User: The target is DUF3903 domain-containing protein.

Target sequence: MISNYVVECVFCEENRKARQAIVTVPATTQLLAIEKVRAECKRRFGKTVLLQTEIKEKIVFEQKESRP

Starting minibinder: GEEEEYEDLEDALSGIIWIDIDIVRTPNGLTLYFYFDYNGHREFIVADVSPEEAERFIDRVVNRYLRGLSRELRERYIRLIKRLLRRLLRELQ

Predicted structure:
């Protein structure tokens, strides 16, 4: 089951101060979501370190419960 | 039913939504930095605001620059960004 995970993260580029981001990624598990955030940081900024991550919300794709 | 599921459908089709926020204290208040990158759209916003104006400015920025997202999703981001702002302001003490 794929969900959208809203992940708050703190990351830093090499020799730069920490930055904050809110990243929403589709994933089947929390761990995969965190790994996708890590990979996206690396793609965007090169060498980076995730200092903290926190799953803030999980949005499930089994359609909104407004099921007809 | 597209209108009632727009939040979930947009999220499913949008892939990754990146919202990058930084706050710098200045002699006159705060400088807020926003970077939004979603679905091929990129926006960079810089504003000098007082701490009292910052939360209202977040409402305006999200609603103006994330218009492609559903209202419900924009409201969720507004809450999250404001919570982050409040945390960052406390840490700047």
């Amino acid at each position: 089951m794929i969900s959208n995970y809203v992940v708050e993260c703190v990351f830093c580029e090499e020799n730069r101060k920490a930055r904050q981001a809110i990243v929403t990624v589709p994933a089947t598990t929390q761990l995969l979501a965190i790994e996708k955030v890590r990979a996206e940081c690396k793609r965007r900024f090169g060498k980076t370190v995730l200092l903290q991550t926190e799953i803030k919300e999980k949005i499930v794709f089994e359609q909104k419960e407004s099921r007809p | 039913g597209e209108e009632e599921e727009y939040e979930d459908l947009e999220d499913a089709l949008s892939g990754i939504i990146w919202i990058d926020i930084d706050i710098v204290r200045t002699p006159n208040g705060l400088t807020l930095y926003f970077y939004f990158d979603y679905n091929g759209h990129r926006e960079f916003i810089v504003a000098d605001v007082s701490p009292e104006e910052a939360e209202r400015f977040i409402d305006r920025v999200v609603n103006r620059y994330l218009r492609g997202l559903s209202r419900e999703l924009r409201e969720r981001y507004i809450r999250l960004i404001k919570r982050l702002l409040r945390r960052l302001l406390r840490e700047l003490q």

All structures and binding changes here are computed, and none has been confirmed by measurement.

Binder Trp18, on the first strand, packs against target Phe11, Ala21, Val23, Glu40, Cys41, Arg44 and Phe45, while Leu80, on the second helix, touches target Ile22 and Lys56. Would Trp18Ile with Leu80Ile change binding?

Expert: Yes, predicted binding is far weaker, with no reliable pose. Isoleucine probably cannot fill the indole's broad pocket, though either edit could contribute. The starting design remains the parent sequence.

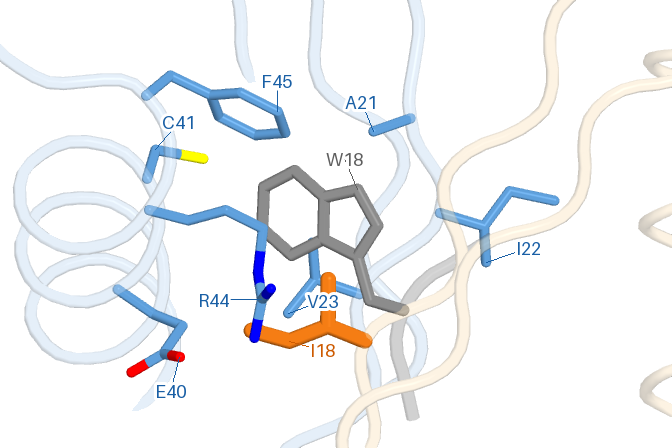
Trp18Ile near target Val23, Cys41, Arg44 and Phe45, with the old side chain gray, the new orange and target residues blue. These views use one predicted model apiece and draw its polar contacts as dashes; the text counts only contacts that most of the models share.

User: Compare Leu80Ala alone, at that contact with target Ile22 and Lys56, with the parent sequence: which binds more tightly?

Expert: The parent sequence, by prediction. The mutant has no dependable placement, perhaps because alanine is too short to reach those residues.

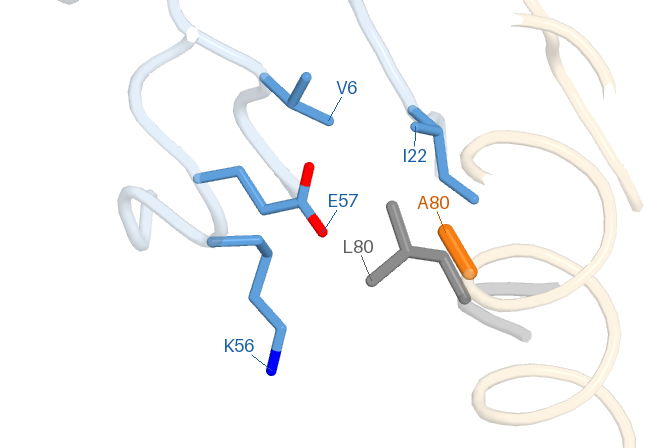
Leu80Ala beside target Val6, Ile22, Lys56 and Glu57.

User: Binder Arg79, in the same helix, grazes target Glu57. How does Arg79Met stack up?

Expert: Roughly level in the predictions, so it is not kept. Methionine also just grazes Glu57, suggesting that the charge contributes little.

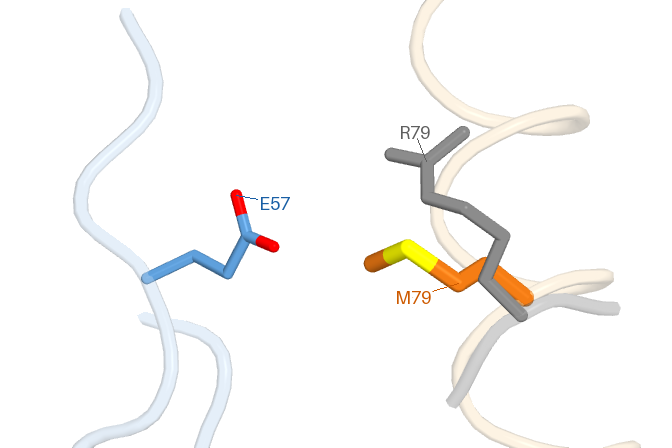
Arg79Met near target Glu57.

User: Binder Ile17 makes a backbone hydrogen bond with target Thr24 and packs against it. Would Ile17Leu alter binding?

Expert: Essentially no change is predicted, and the parent sequence stays. Leucine loses the packing but retains the backbone bond, probably the more important interaction.

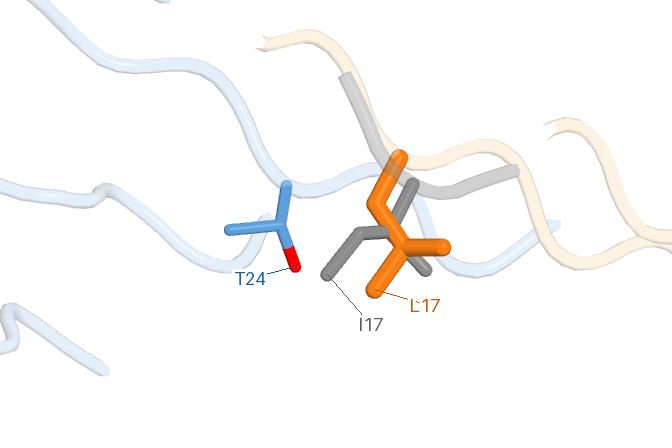
Ile17Leu next to target Thr24.

User: Binder Asp20 forms a salt bridge with target Arg19, Asp22 brushes target Lys17, and Tyr77 packs on target Ile22 and hydrogen-bonds to Thr24. Which binds more tightly, the parent sequence or a mutant with Asp20Thr, Asp22Glu and Tyr77Arg?

Expert: The parent sequence is predicted to, and the mutant's pose is uncertain. Losing the salt bridge or the aromatic ring could explain this, but the edits cannot be separated.

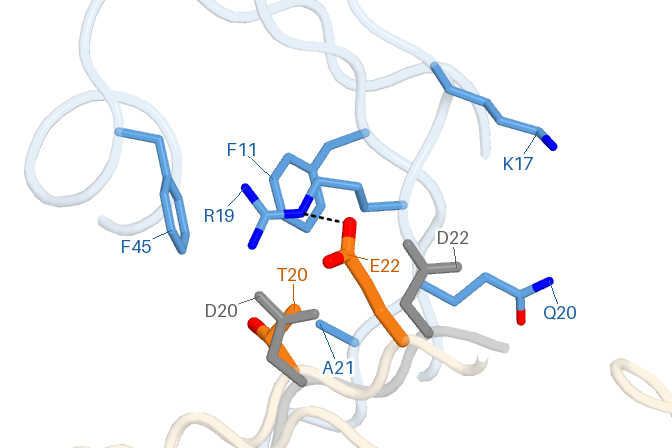
Asp20Thr and Asp22Glu near target Lys17, Arg19 and Gln20.

User: In the binder's opening loop, Asp8 has no lasting contact, Gly15 skims target Thr24 and Pro26, and Ile16 packs on target Val25 and Glu40. How does Asp8Gly with Gly15Glu and Ile16Pro fare?

Expert: About level in predicted binding, so none is adopted. Pro16 keeps both contacts, Gly8 and Glu15 make no steady ones, and binder Leu13 gains target Asn4 and Thr24. Gains and losses may cancel.

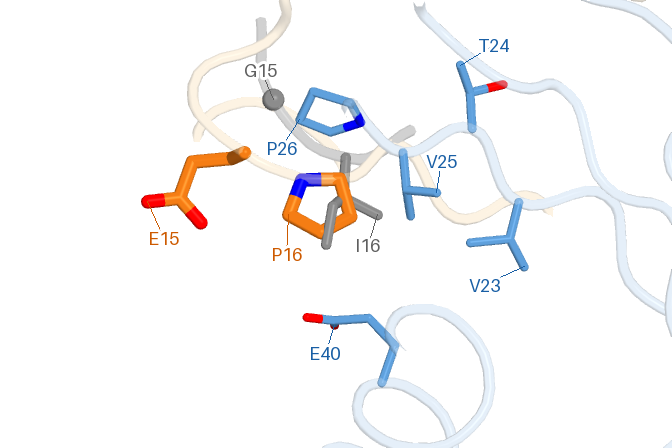
Ile16Pro and Gly15Glu beside target Thr24, Val25, Pro26 and Glu40.

User: Binder Glu4, earlier in that loop, only just reaches target Lys64. Would Glu4Leu make a difference?

Expert: Essentially none is predicted, and it is dropped. Leu4 finds no steady partner, so this position seems peripheral.

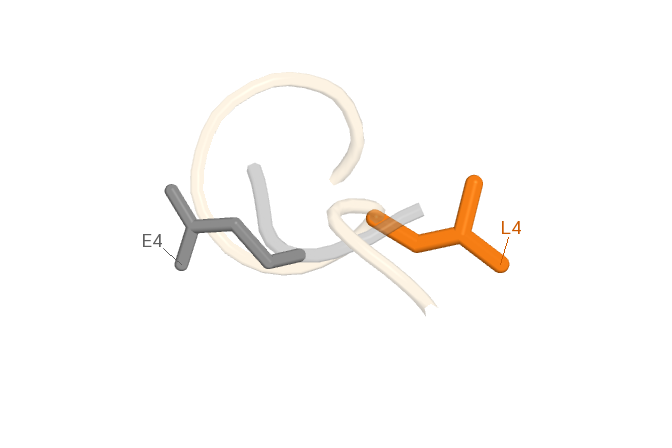
Glu4Leu, with the old binder laid onto the new pose and no target residue close enough to draw.

User: Binder Ile17 still pairs with target Thr24, and Leu80 touches target Ile22 and Lys56. Compare Ile17Leu plus Leu80His with the parent sequence: which binds more tightly?

Expert: The mutant is predicted to, and it becomes the parent sequence. Leu17 keeps the backbone bond. His80 leaves Ile22, still packs on Lys56 and adds a hydrogen bond to target Glu57. Binder Leu73 and Tyr77 also gain packing on target Ile59 and Val6, respectively. Since Ile17Leu alone is neutral, histidine is the likelier cause: its ring can both pack and hydrogen-bond at this partly polar patch.

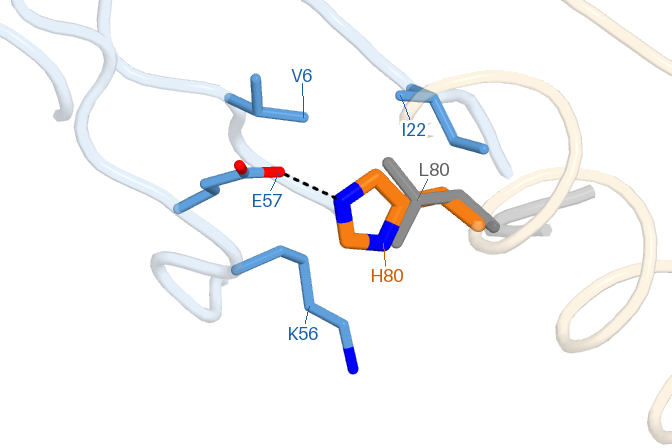
Leu80His among target Val6, Ile22, Lys56 and Glu57.

User: Binder Ile16 rests on target Val25 and Glu40. How does Ile16Phe stack up?

Expert: Behind the parent sequence, as modelled. Phenylalanine keeps Val25 but trades Glu40 for target Val23, suggesting that the larger ring fits this spot less well.

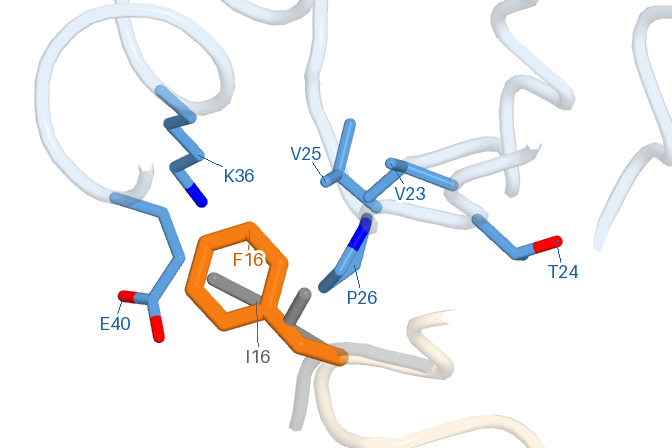
Ile16Phe near target Val23, Val25 and Glu40.

User: Would Ile16Glu at that same spot change binding when combined with Leu73Lys, where the binder's helix packs on target Ile59?

Expert: Yes, it is expected to bind far more weakly, and no convincing pose emerges. Both edits put charges into hydrophobic contacts, and Glu16 may repel target Glu40. Either could be responsible.

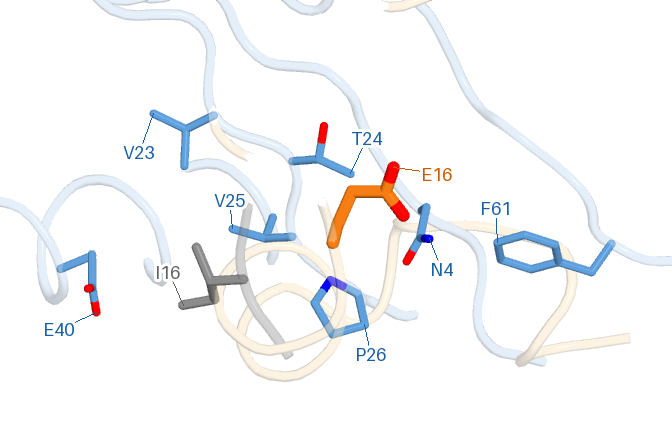
Ile16Glu near target Val25 and Glu40, with the mutant laid onto the earlier design's pose.

User: Binder Asp20, on the first strand, forms a salt bridge with target Arg19. Which binds more tightly, Asp20Glu or the parent sequence?

Expert: Asp20Glu, by a large predicted margin, making it the new parent sequence. Glutamate keeps the salt bridge and adds packing on target Ala21. Its extra methylene probably lets the charge reach Arg19 more comfortably, and glutamate generally suits strands better than aspartate.

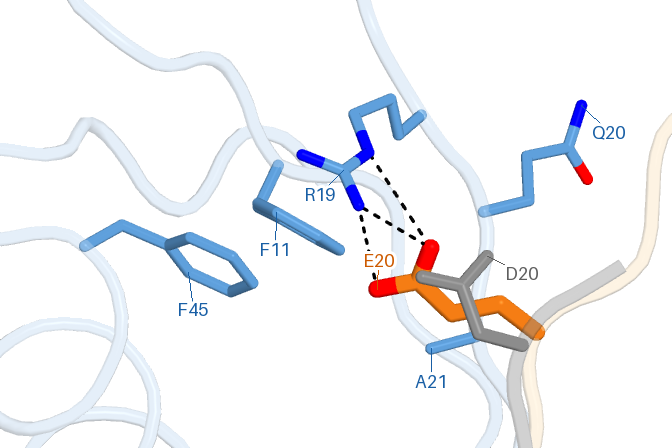
Asp20Glu beside target Phe11, Arg19 and Ala21.

User: Binder His80 now packs on target Val6 and Lys56 and hydrogen-bonds to Glu57, while Leu88, near the helix's end, brushes target Gln20. How does His80Val with Leu88His fare?

Expert: It falls behind in the predictions. Val80 touches Val6 and Ile22 but loses Lys56 and Glu57, while His88 still only brushes Gln20. The missing hydrogen bond is a plausible cause, though neither edit is isolated.

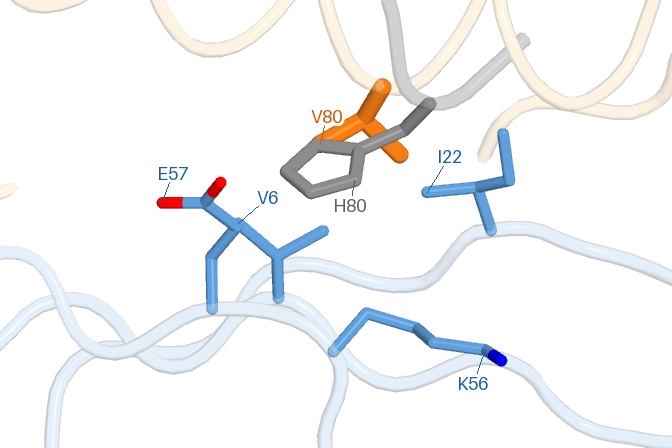
His80Val among target Val6, Ile22, Lys56 and Glu57.

User: Binder loop residues Tyr6 and Ala12 have no steady target contacts in the parent sequence. Would Tyr6Pro with Ala12Gln change binding?

Expert: Yes, predicted binding is stronger, and both edits carry forward. Gln12 packs on target Phe61, and binder His80 adds packing on target Glu57, although binder Glu20 slips off target Ala21. Pro6 makes no lasting contact. Glutamine's reach may help, or proline may restrain the loop.

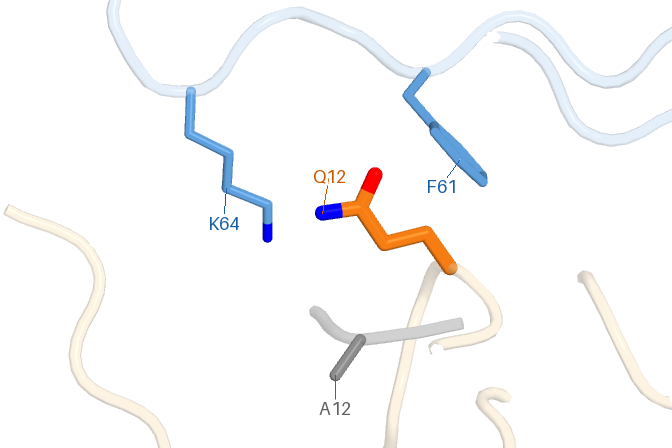
Ala12Gln near target Phe61 and Lys64, with the old binder laid onto the new pose.

User: Binder Trp18 fills the pocket between the target's strands and helix, and Ile21 makes a backbone bond with target Gln20. Which binds more tightly, Trp18Val with Ile21Phe or the parent sequence?

Expert: The parent sequence, by far in the predictions, and the mutant cannot be placed reliably. Both mutants that shrink Trp18 lose heavily, which suggests that the pocket needs its bulk, although each carries a second edit.

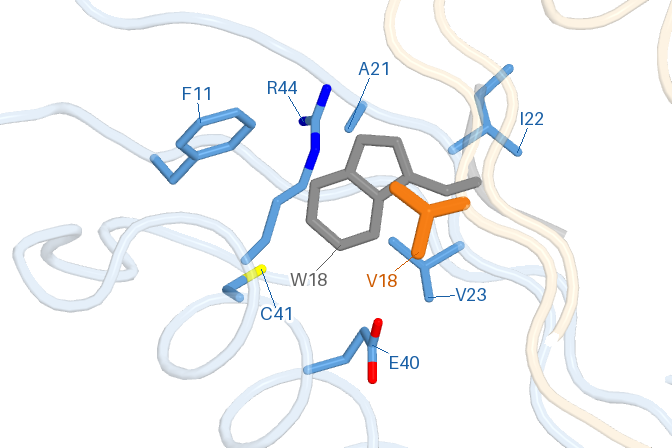
Trp18Val among target Phe11, Ala21, Val23, Cys41 and Arg44.

User: Binder Leu13 packs on target Thr24, Asp37 on the second strand packs and forms a salt bridge with target Arg44, and helix residue Leu84 packs on target Ile22. How does Leu13Thr with Asp37Glu and Leu84Asp stack up?

Expert: Far behind, as computed. Thr13 shifts to target Arg43, and Glu37 preserves both interactions with Arg44. Asp84 hydrogen-bonds to target Gln20 but loses Ile22 and sits near the like charge of target Glu8. That makes Asp84 the main suspect, without excluding the others.

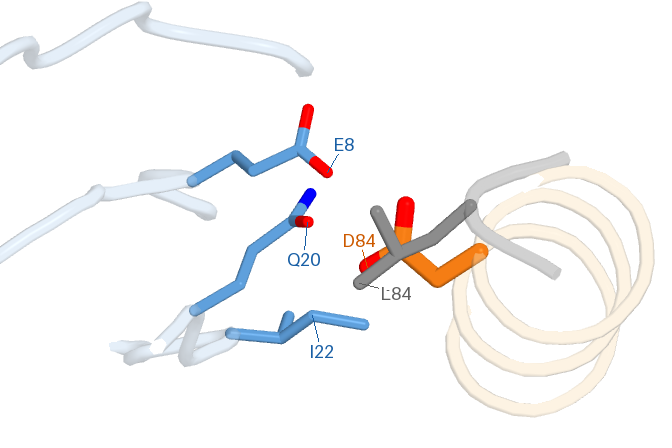
Leu84Asp beside target Glu8, Gln20 and Ile22.

User: Would Ile16Pro alone, at the binder's contact with target Val25 and Glu40, change binding?

Expert: Yes, it is predicted to weaken it. Proline keeps both contacts and the loop gains others, but binder Ile19 loses its packing on target Ile22, and binder Tyr77 its hydrogen bond to target Thr24. Proline may shift the adjoining strand. Its earlier neutral result comes with companion edits and a different parent sequence, so the cost may depend on context.

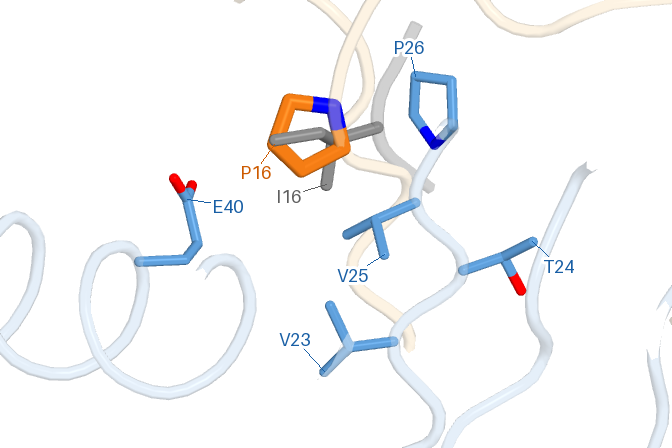
Ile16Pro near target Val23, Val25 and Glu40.

User: Binder Leu13 packs on target Thr24, Ile21 bonds to target Gln20 through the backbone, and Leu88 now packs on Gln20. Compare Leu13Pro, Ile21Leu and Leu88Met together with the parent sequence: which binds more tightly?

Expert: The mutant, by prediction, and all three edits are kept. Pro13 packs on target Asn4 as well as Thr24, while Leu21 and Met88 preserve their Gln20 contacts. Binder Gln12 gains a hydrogen bond to Asn4, and binder Glu20 regains target Ala21. A better-seated loop could explain the gain, but no single edit can be credited.

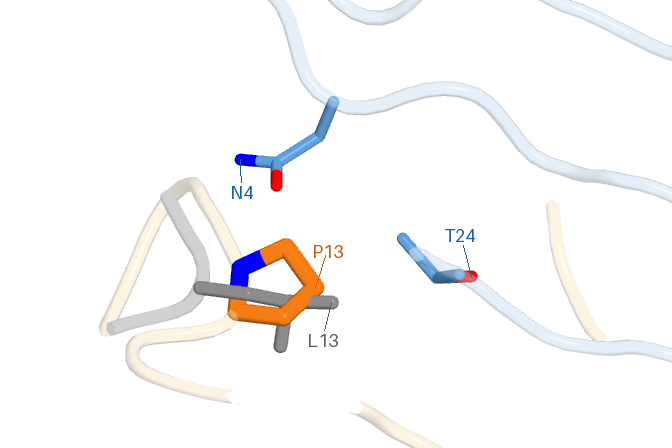
Leu13Pro beside target Asn4 and Thr24.

User: Which design is best overall, and what does this target want?

Expert: That last mutant, which has a confidently modelled interface and is predicted to bind far better than the starting design. It carries Tyr6Pro, Ala12Gln, Leu13Pro, Ile17Leu, Asp20Glu, Ile21Leu, Leu80His and Leu88Met.

Final sequence: GEEEEPEDLEDQPSGILWIELDIVRTPNGLTLYFYFDYNGHREFIVADVSPEEAERFIDRVVNRYLRGLSRELRERYIRHIKRLLRRMLRELQ

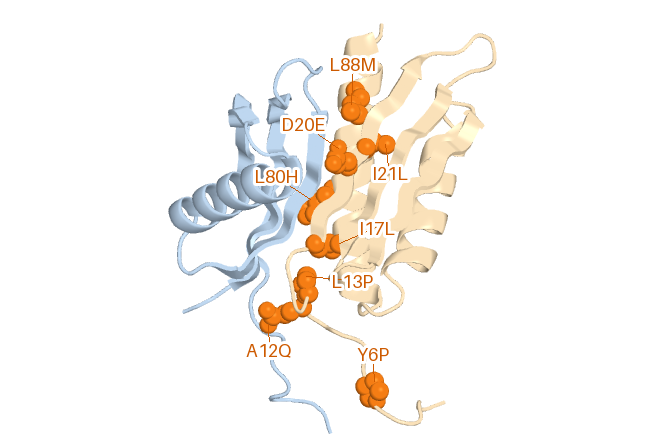
The final complex, with the target pale blue, the binder pale orange and side chains that differ from the start as orange spheres.

The predictions favor a binder strand whose residues 17, 19 and 21 pair through the backbone with target Thr24, Ile22 and Gln20. Along it, they favor tryptophan at 18 to fill the pocket around target Phe11, Val23, Cys41 and Phe45, and glutamate at 20 to meet target Arg19, the clearest single gain. An acidic residue at binder position 37 complements target Arg44.

On the binder's helix, they favor histidine at 80 for target Lys56 and Glu57, tyrosine at 77 for target Val6 and Thr24, and leucines at 73 and 84 for target Ile59 and Ile22. In the loop, they favor isoleucine at 16, with Gln12 and Pro13 lying against target Asn4, though much of this evidence comes from combined edits.

They argue against shrinking binder residue 18, using alanine or valine at 80, placing phenylalanine or proline at 16, and putting charges at 16, 73 or 84, especially acids near target Glu40 or Glu8.